Mutations in a nanobody designed against a SWIM-type domain-containing protein

The target was a SWIM-type domain-containing protein, or possibly one domain of it: MVKLKVSSQVRRKGYTIFKSNGVKIALETNERIHFNVKGENEEHFVIFDKKRKKFSCDCQFFALHEKPCSHIYAAYLFLKSSKRL

The starting nanobody, numbered sequentially like the target, was: DVQLVESGGGLVHPGGSLRLSCAASGRTSYIYLMGWFRQAPGKDREFVAAIDGNSGSTYYADSVQGRFTISRDNDKNSVYLQMNSLKPEDTAVYYCAAFLQGRSGSYTPPHFYWGRGTQVTVSS

In silico complex, binder last:
């Protein structure tokens, strides 16, 4: 099941990115979806593994904590709104 | 940790050809996909082509489909981009990218790496 538990701050930031059309699919393969996600001052790349149902991001928050960041949450909303989850 | 070294960029006339190379070194066994992105001045970085390290499946942006061919040398962890019928709009810095399968339960570096880029200029 692909449901993300995130802090209210992460949820709000992710929602803002999603609503501002900050999420674009850069490349979709049979196994993964690769996103460009425009953050506040720079772009980040988010990867969704279709088989494992897991997200990753190249931002420092994810690198340090391995927990969903606002960029991952934005990509999650994109997939949810597209009924791909 | 993965290092990516691009080569093969240059200046060509419209209709010409170039072949880009990218050599990967380091922890290459986790790479599941290698490919190319490009960025022209004042534009966002865009996907060009990629090849899956296991299946060999290839992926192309619509703008290069039929003109560019990506291939891989499995023995040397290198990927190549043959660019034919080049147009002025292909002018950009071309970046090699390697995408790695993440590791569970530990702190990990970013899941993908970029090379430093190689300039391709298509001009008369």
């Amino acid at each position: 099941m692909v449901k993300l538990k995130v802090s209210s701050q992460v949820r709000r930031k992710g929602y803002t990115i999603f609503k501002s059309n900050g999420v674009k699919i850069a490349l979709e393969t049979n196994e993964r979806i690769h996103f460009n996600v425009k953050g506040e001052n720079e772009e980040h790349f988010v990867i969704f593994d279709k088989k494992r149902k897991k997200f990753s991001c190249d931002c420092q928050f994810f690198a340090l904590h391995e927990k969903p960041c606002s960029h991952i949450y934005a990509a999650y909303l994109f997939l949810k709104s597209s009924k791909r989850l | 940790d993965v290092q990516l070294v691009e080569s093969g960029g240059g200046l060509v006339h419209p209709g010409g050809s170039l072949r880009l190379s990218c050599a990967a070194s380091g922890r290459t066994s986790y790479i599941y996909l290698m490919g190319w992105f490009r960025q022209a001045p004042g534009k966002d970085r865009e996907f060009v082509a990629a090849i899956d390290g296991n299946s060999g499946s290839t992926y192309y942006a619509d703008s290069v489909q039929g003109r560019f061919t990506i291939s891989r040398d499995n023995d040397k962890n290198s990927v190549y981009l043959q660019m034919n019928s080049l147009k002025p709009e292909d002018t950009a810095v071309y970046y090699c990218a390697a995408f790695l399968q993440g590791r569970s339960g530990s702190y990990t570096p970013p899941h993908f790496y970029w090379g430093r880029g190689t300039q391709v200029t298509v001009s008369s």

All structures and binding effects described here were computed, and none was measured.

The first step, Gln101Leu/Ser106Tyr in CDR3, was predicted to strengthen binding and gave the new parent. Leu101 only grazed target Arg32, as the glutamine had. Ser106 had made no consistent contact, whereas the larger tyrosine brushed target Arg32, Asp49, Arg52 and Ser56. Binder Phe99 also gained packing against target Phe45. This added nonpolar contact may have helped, but neither mutation could be credited separately.

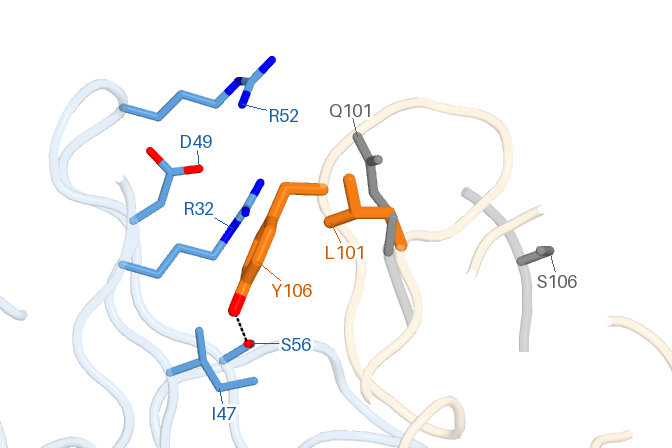
Gln101Leu/Ser106Tyr near target Arg32, Asp49, Arg52 and Ser56, with the old binder laid onto the new pose (old side chains gray, new ones orange, target residues blue). These views use one predicted model apiece and draw its polar contacts as dashes; a bond that most other predictions lack is treated as absent in the text.

With Tyr32Ile/Phe99Arg, predicted affinity decreased sharply, and the parent was kept. Tyr32 in CDR1 had packed against target Arg32 and hydrogen-bonded to His34, while Phe99 lay against target His34 and Phe45. The mutant could not be placed reliably on the target. Isoleucine lacks a hydrogen-bonding side chain and arginine brings charge to an aromatic patch, so either change could have been responsible.

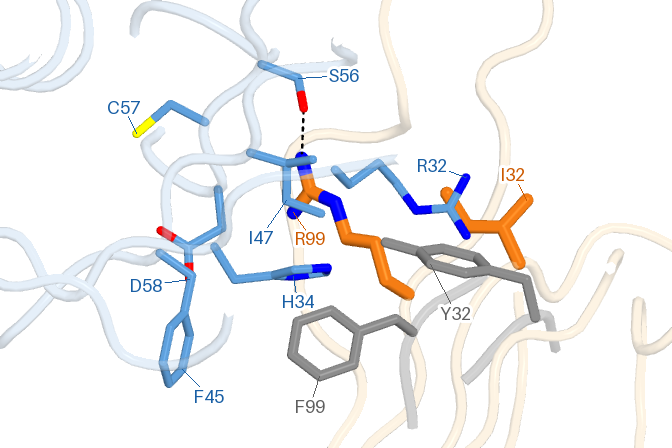
Tyr32Ile/Phe99Arg with target Arg32, His34, Phe45 and Ile47.

Leu33Ser in CDR1 was predicted to bind far worse and was discarded. The leucine had rested on target Leu27 and Thr29, and with serine no convincing complex emerged. A small polar side chain probably could not cover the exposed target leucine.

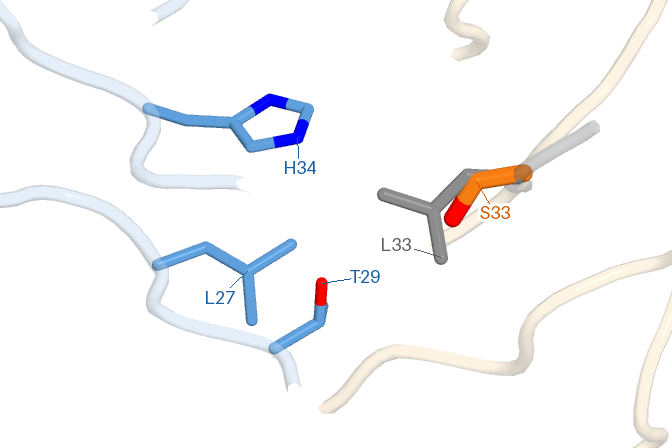
Leu33Ser beside target Leu27, Thr29 and His34.

The next step, Tyr59Leu in CDR2, was predicted to weaken binding greatly and was also dropped. Tyr59 had packed against the same target pair, Leu27 and Thr29, and its replacement left the binding mode uncertain. Since leucine is itself hydrophobic, the position seemed to need the reach or flat face of an aromatic ring.

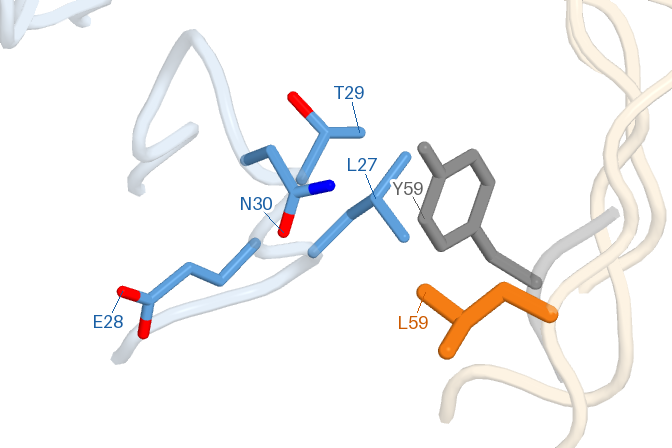
Tyr59Leu beside target Leu27, Glu28, Thr29 and Asn30.

For Leu33Val, predicted affinity fell steeply, leaving the parent unchanged. Again no reliable arrangement replaced the one in which Leu33 touched target Leu27 and Thr29. Valine is nonpolar but shorter and branches nearer the backbone. Together with the serine result, this suggested that leucine's length and shape mattered as well as its hydrophobicity.

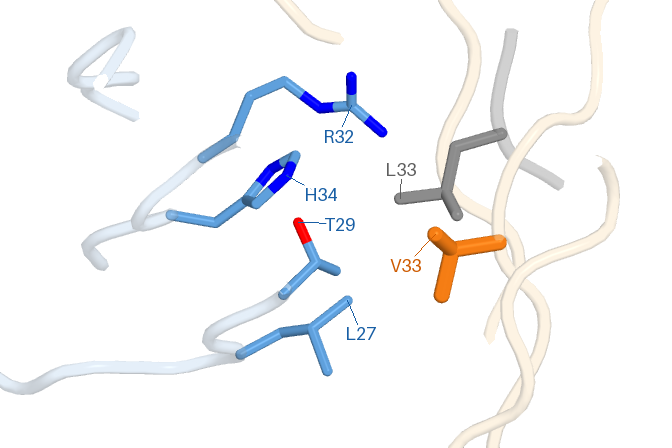
Leu33Val with target Leu27, Thr29, Arg32 and His34.

Tyr107His in CDR3 was predicted to bind better and was carried forward. The tyrosine had only skimmed target Glu66, whereas the histidine packed against target Lys54. Elsewhere, binder Tyr59 traded its contact with target Leu27 for packing and hydrogen bonding with Asn30, and binder Pro110 gained contact with target Cys57. The smaller ring may have let the whole nanobody settle differently.

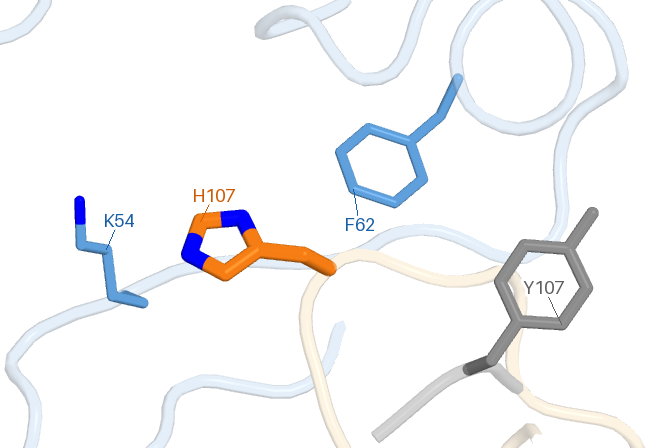
Tyr107His near target Lys54 and Phe62, with the old binder laid onto the new pose.

Predicted affinity decreased with the CDR3 pair Tyr106Arg/Pro109Gly, which was not retained. Tyr106 had by then been packing against target Arg52, and Pro109 against Ala63 in a target helix. Arg106 merely brushed target Glu66, and Gly109 held no lasting contact. Binder Leu101 gained packing with target Arg32, but binder Tyr59 lost target Asn30 and binder His107 lost target Lys54. Repulsion from target Arg52 or a more flexible loop could each have contributed.

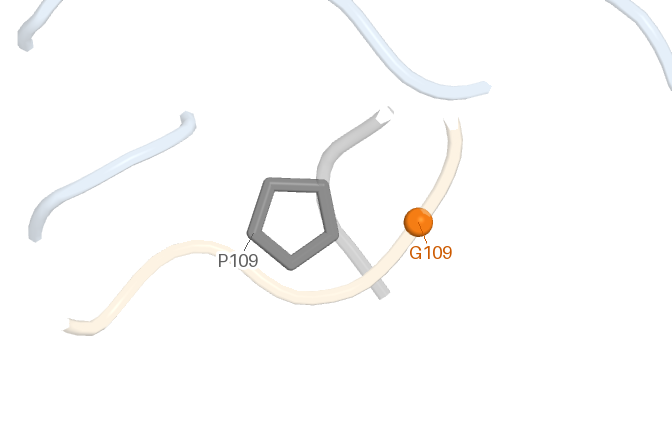
Pro109Gly with the old binder laid onto the new pose and no target residue near enough to be drawn.

Tyr59Phe was predicted to weaken binding, so the tyrosine stayed. In the parent it packed against target Thr29 and Asn30 and hydrogen-bonded to Asn30, including its backbone. Phenylalanine lost those bonds and lay against target Leu27 and Thr29. Binder Phe37 and Phe47 gained contacts with target Phe45 and Ala26, respectively, while binder Leu33 lost target Thr29. Given the larger predicted loss with leucine, the ring appeared to provide the basic fit and the hydroxyl an additional anchor.

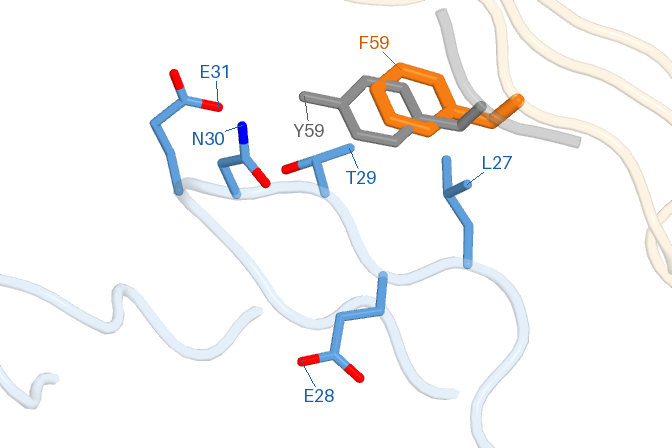
Tyr59Phe beside the target stretch from Leu27 to Glu31.

Phe99Gly/Phe112Arg, both in CDR3, was predicted to bind much worse and was set aside. Both phenylalanines had packed against target Phe45, and Phe99 also against target His34. Without them, no dependable complex was modelled. Stripping two rings from one aromatic patch was a plausible cause, although this step could not apportion the loss between them.

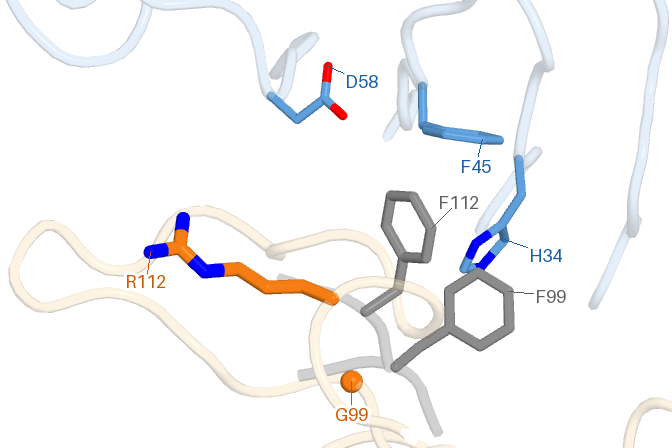
Phe99Gly/Phe112Arg with target His34, Phe45 and Asp58.

With Thr108Asn in CDR3, predicted affinity decreased, and the parent stood. Thr108 had lightly touched target Ser56 and Phe62, while asparagine made no persistent contact, and neighbouring binder His107 lost its packing with target Lys54. The threonine's own contacts hardly explained the result, but its branched side chain may have helped shape the loop.

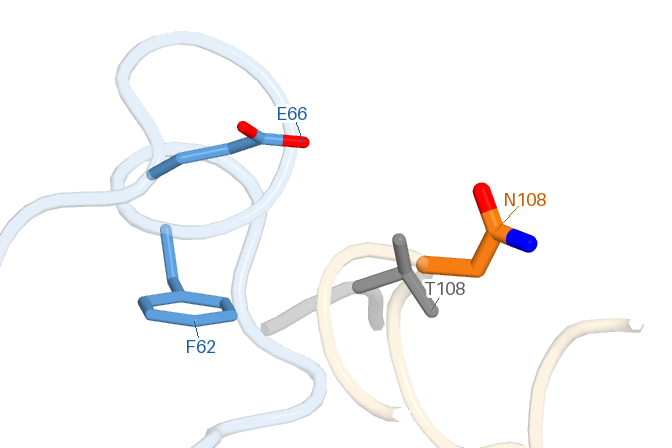
Thr108Asn near target Phe62 and Glu66.

His107Met was predicted to bind worse and was not adopted. The histidine's packing against target Lys54 gave way to a glancing contact between methionine and target Arg52. Binder Thr108 gained packing with target Glu66, but binder Leu33 lost target Leu27. A compact polar ring apparently suited this charged surface better than either a flexible nonpolar chain or the bulkier tyrosine.

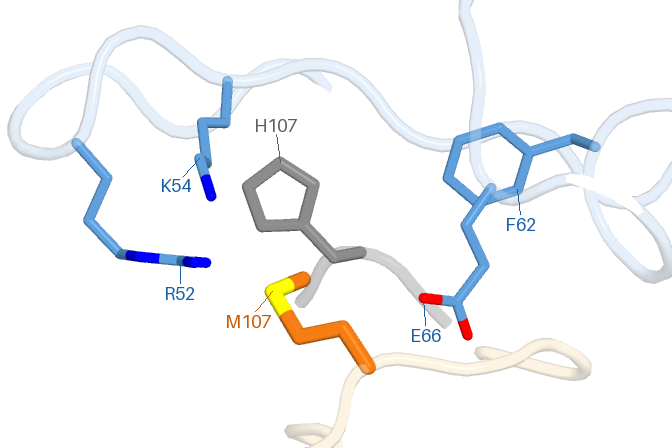
His107Met among target Arg52, Lys54, Phe62 and Glu66.

Predicted affinity increased with Pro109Arg, and this design became the parent. Arginine kept the proline's packing against target Ala63 and added a hydrogen bond to the backbone of target Asp58, which proline cannot donate. Binder His107 meanwhile left target Lys54 and hydrogen-bonded to Glu66. The gain probably came from adding polar bonds without giving up the helix contact, and it suggested that proline's rigidity was dispensable here.

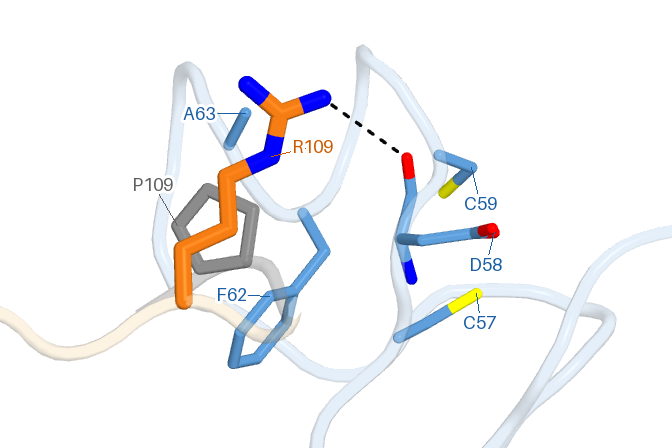
Pro109Arg with target Cys57, Asp58, Cys59, Phe62 and Ala63.

At the adjacent CDR3 position, Pro110Ala was predicted to weaken binding and was rejected. Pro110 had nestled against target Ile47, Ser56, Cys57 and Asp58. Alanine kept the first three contacts but lost Asp58. The proline ring presumably filled this site more completely and may also have held the loop in shape.

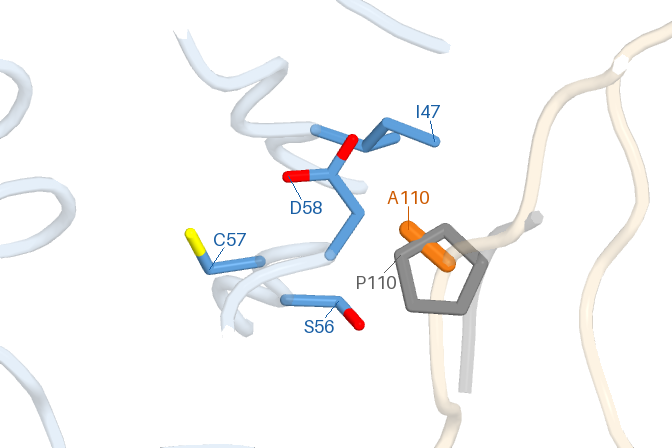
Pro110Ala against target Ile47, Ser56, Cys57 and Asp58.

Pro110Arg was predicted to bind far worse, and the proline remained. Arginine maintained none of the proline's contacts, and binder His111 took up packing against target Ile47 and Cys57 instead. Binder Tyr59 lost its hydrogen bond to target Asn30, and binder His107 came away from target Glu66. A site that partly accommodated alanine seemed to exclude a long charged side chain, displacing the loop.

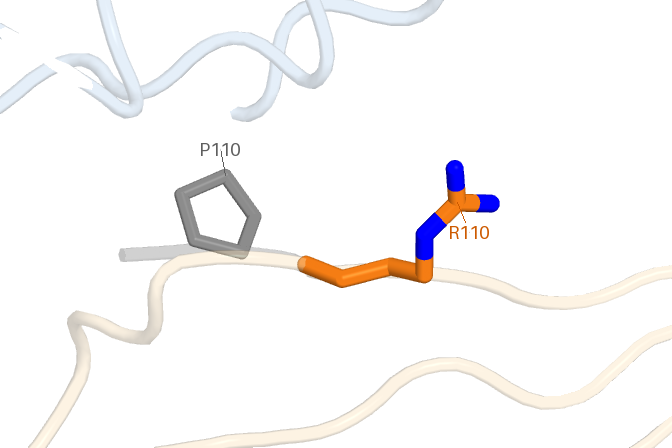
Pro110Arg with the old binder laid onto the new pose and no target residue within drawing range.

The step His107Asn/Arg109Gly brought a large decrease in predicted affinity and was not carried forward. His107 had packed against and hydrogen-bonded to target Glu66, but asparagine found no stable partner. Gly109 only grazed target Cys57 and Phe62, giving up the arginine's bond to target Asp58 and packing against Ala63. Binder Pro110 also lost target Asp58, though binder Thr108 gained target Glu66. Two polar anchors disappeared together, so their separate importance remained unresolved.

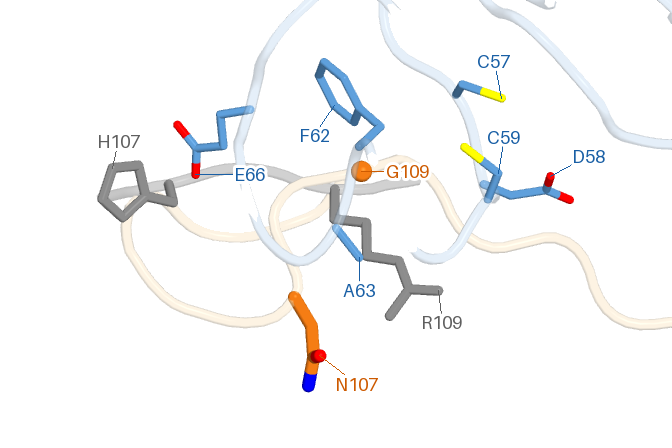
His107Asn/Arg109Gly near target Asp58, Phe62, Ala63 and Glu66.

Phe99Leu was predicted to weaken binding severely, and the parent was retained. The phenylalanine had spanned target His34 and Phe45, and with leucine the nanobody had no well-defined placement. This single mutation implied that a nonpolar side chain was insufficient and that the two target rings favored an aromatic partner. It also agreed with the paired steps that had put arginine or glycine here.

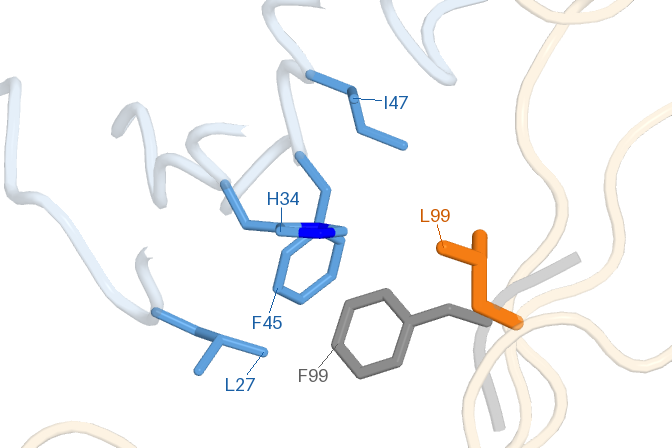
Phe99Leu with target Leu27, His34, Phe45 and Ile47.

For Asp52Glu in CDR2, predicted affinity decreased, so the aspartate was kept. Asp52 had sat close to the like charge of target Glu31, whereas glutamate only brushed target Thr29 and Asn30. The contacts did not explain the loss. The mutation preserved the negative charge and therefore did not test whether removing it would help.

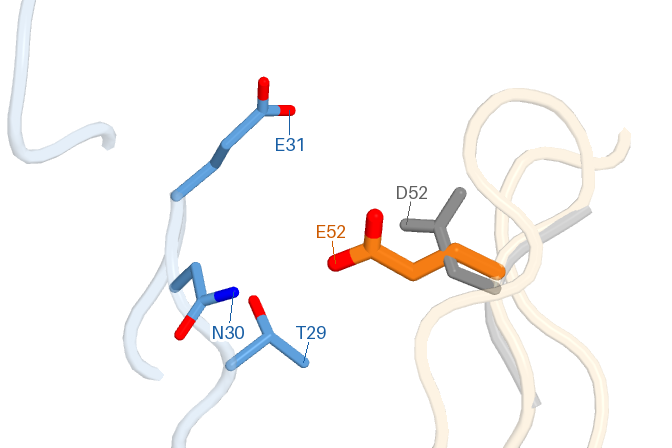
Asp52Glu beside target Thr29, Asn30 and Glu31.

Phe112Arg on its own was predicted to strengthen binding and was accepted. Phe112 had packed against target Phe45, Ile47 and Asp58. Arginine retained Phe45 and added a hydrogen bond to target Asn36. Binder Arg109 gained packing with target Asp58 and binder Pro110 with target Phe45, while framework Trp114 lost target Phe45 and framework Asp44 lost a salt bridge to target Lys38. Arginine probably suited this spot because it can lie along a ring and still reach a polar partner. The predicted loss with Phe99Gly/Phe112Arg thus more likely arose from the glycine, although the parent had changed in between.

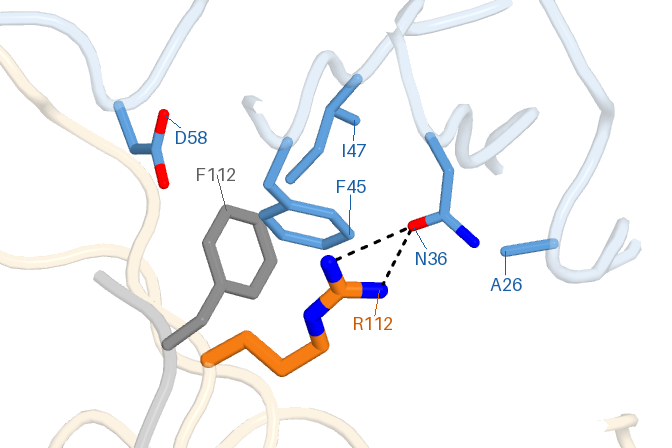
Phe112Arg with target Ala26, Asn36, Phe45, Ile47 and Asp58.

The best design overall, Gln101Leu/Ser106Tyr/Tyr107His/Pro109Arg/Phe112Arg, was predicted to bind far better than the starting nanobody and had a confidently modelled interface. Its sequence was: DVQLVESGGGLVHPGGSLRLSCAASGRTSYIYLMGWFRQAPGKDREFVAAIDGNSGSTYYADSVQGRFTISRDNDKNSVYLQMNSLKPEDTAVYYCAAFLLGRSGYHTRPHRYWGRGTQVTVSS

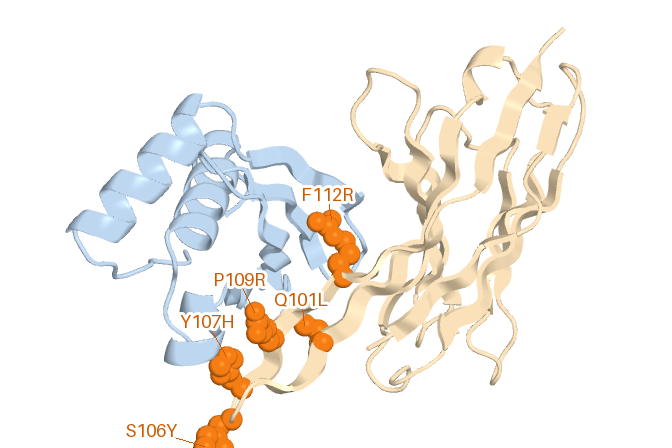
The final complex, with the target pale blue, the binder pale orange and the side chains that differ from the start shown as orange spheres.

Overall, the predictions favored close packing on the target's strands, bordered by hydrogen bonds. Target Leu27, His34 and Phe45 called for an aromatic ring at binder position 99, and target Leu27 and Thr29 for a full-length leucine at 33. Tyrosine at binder 59 supplied a ring and a hydroxyl for target Thr29 and Asn30, while the compact proline at 110 fitted against target Phe45, Ile47 and Ser56 to Asp58. Binder Tyr32 contacted target Arg32, His34 and Ile47, but was never changed alone.

Around this core, the predictions favored histidine at binder 107, finally packed against target Phe62 and Glu66, and arginines at 109 and 112 that hydrogen-bonded to the target Asp58 backbone and Asn36, respectively. They disfavored shortening binder Leu33, removing the ring at 59 or 99, replacing Pro110 with alanine or especially arginine, and even the modest mutations Thr108Asn and Asp52Glu. Arginine was favored where it preserved packing and reached a polar partner, and disfavored where it displaced a closely fitted residue.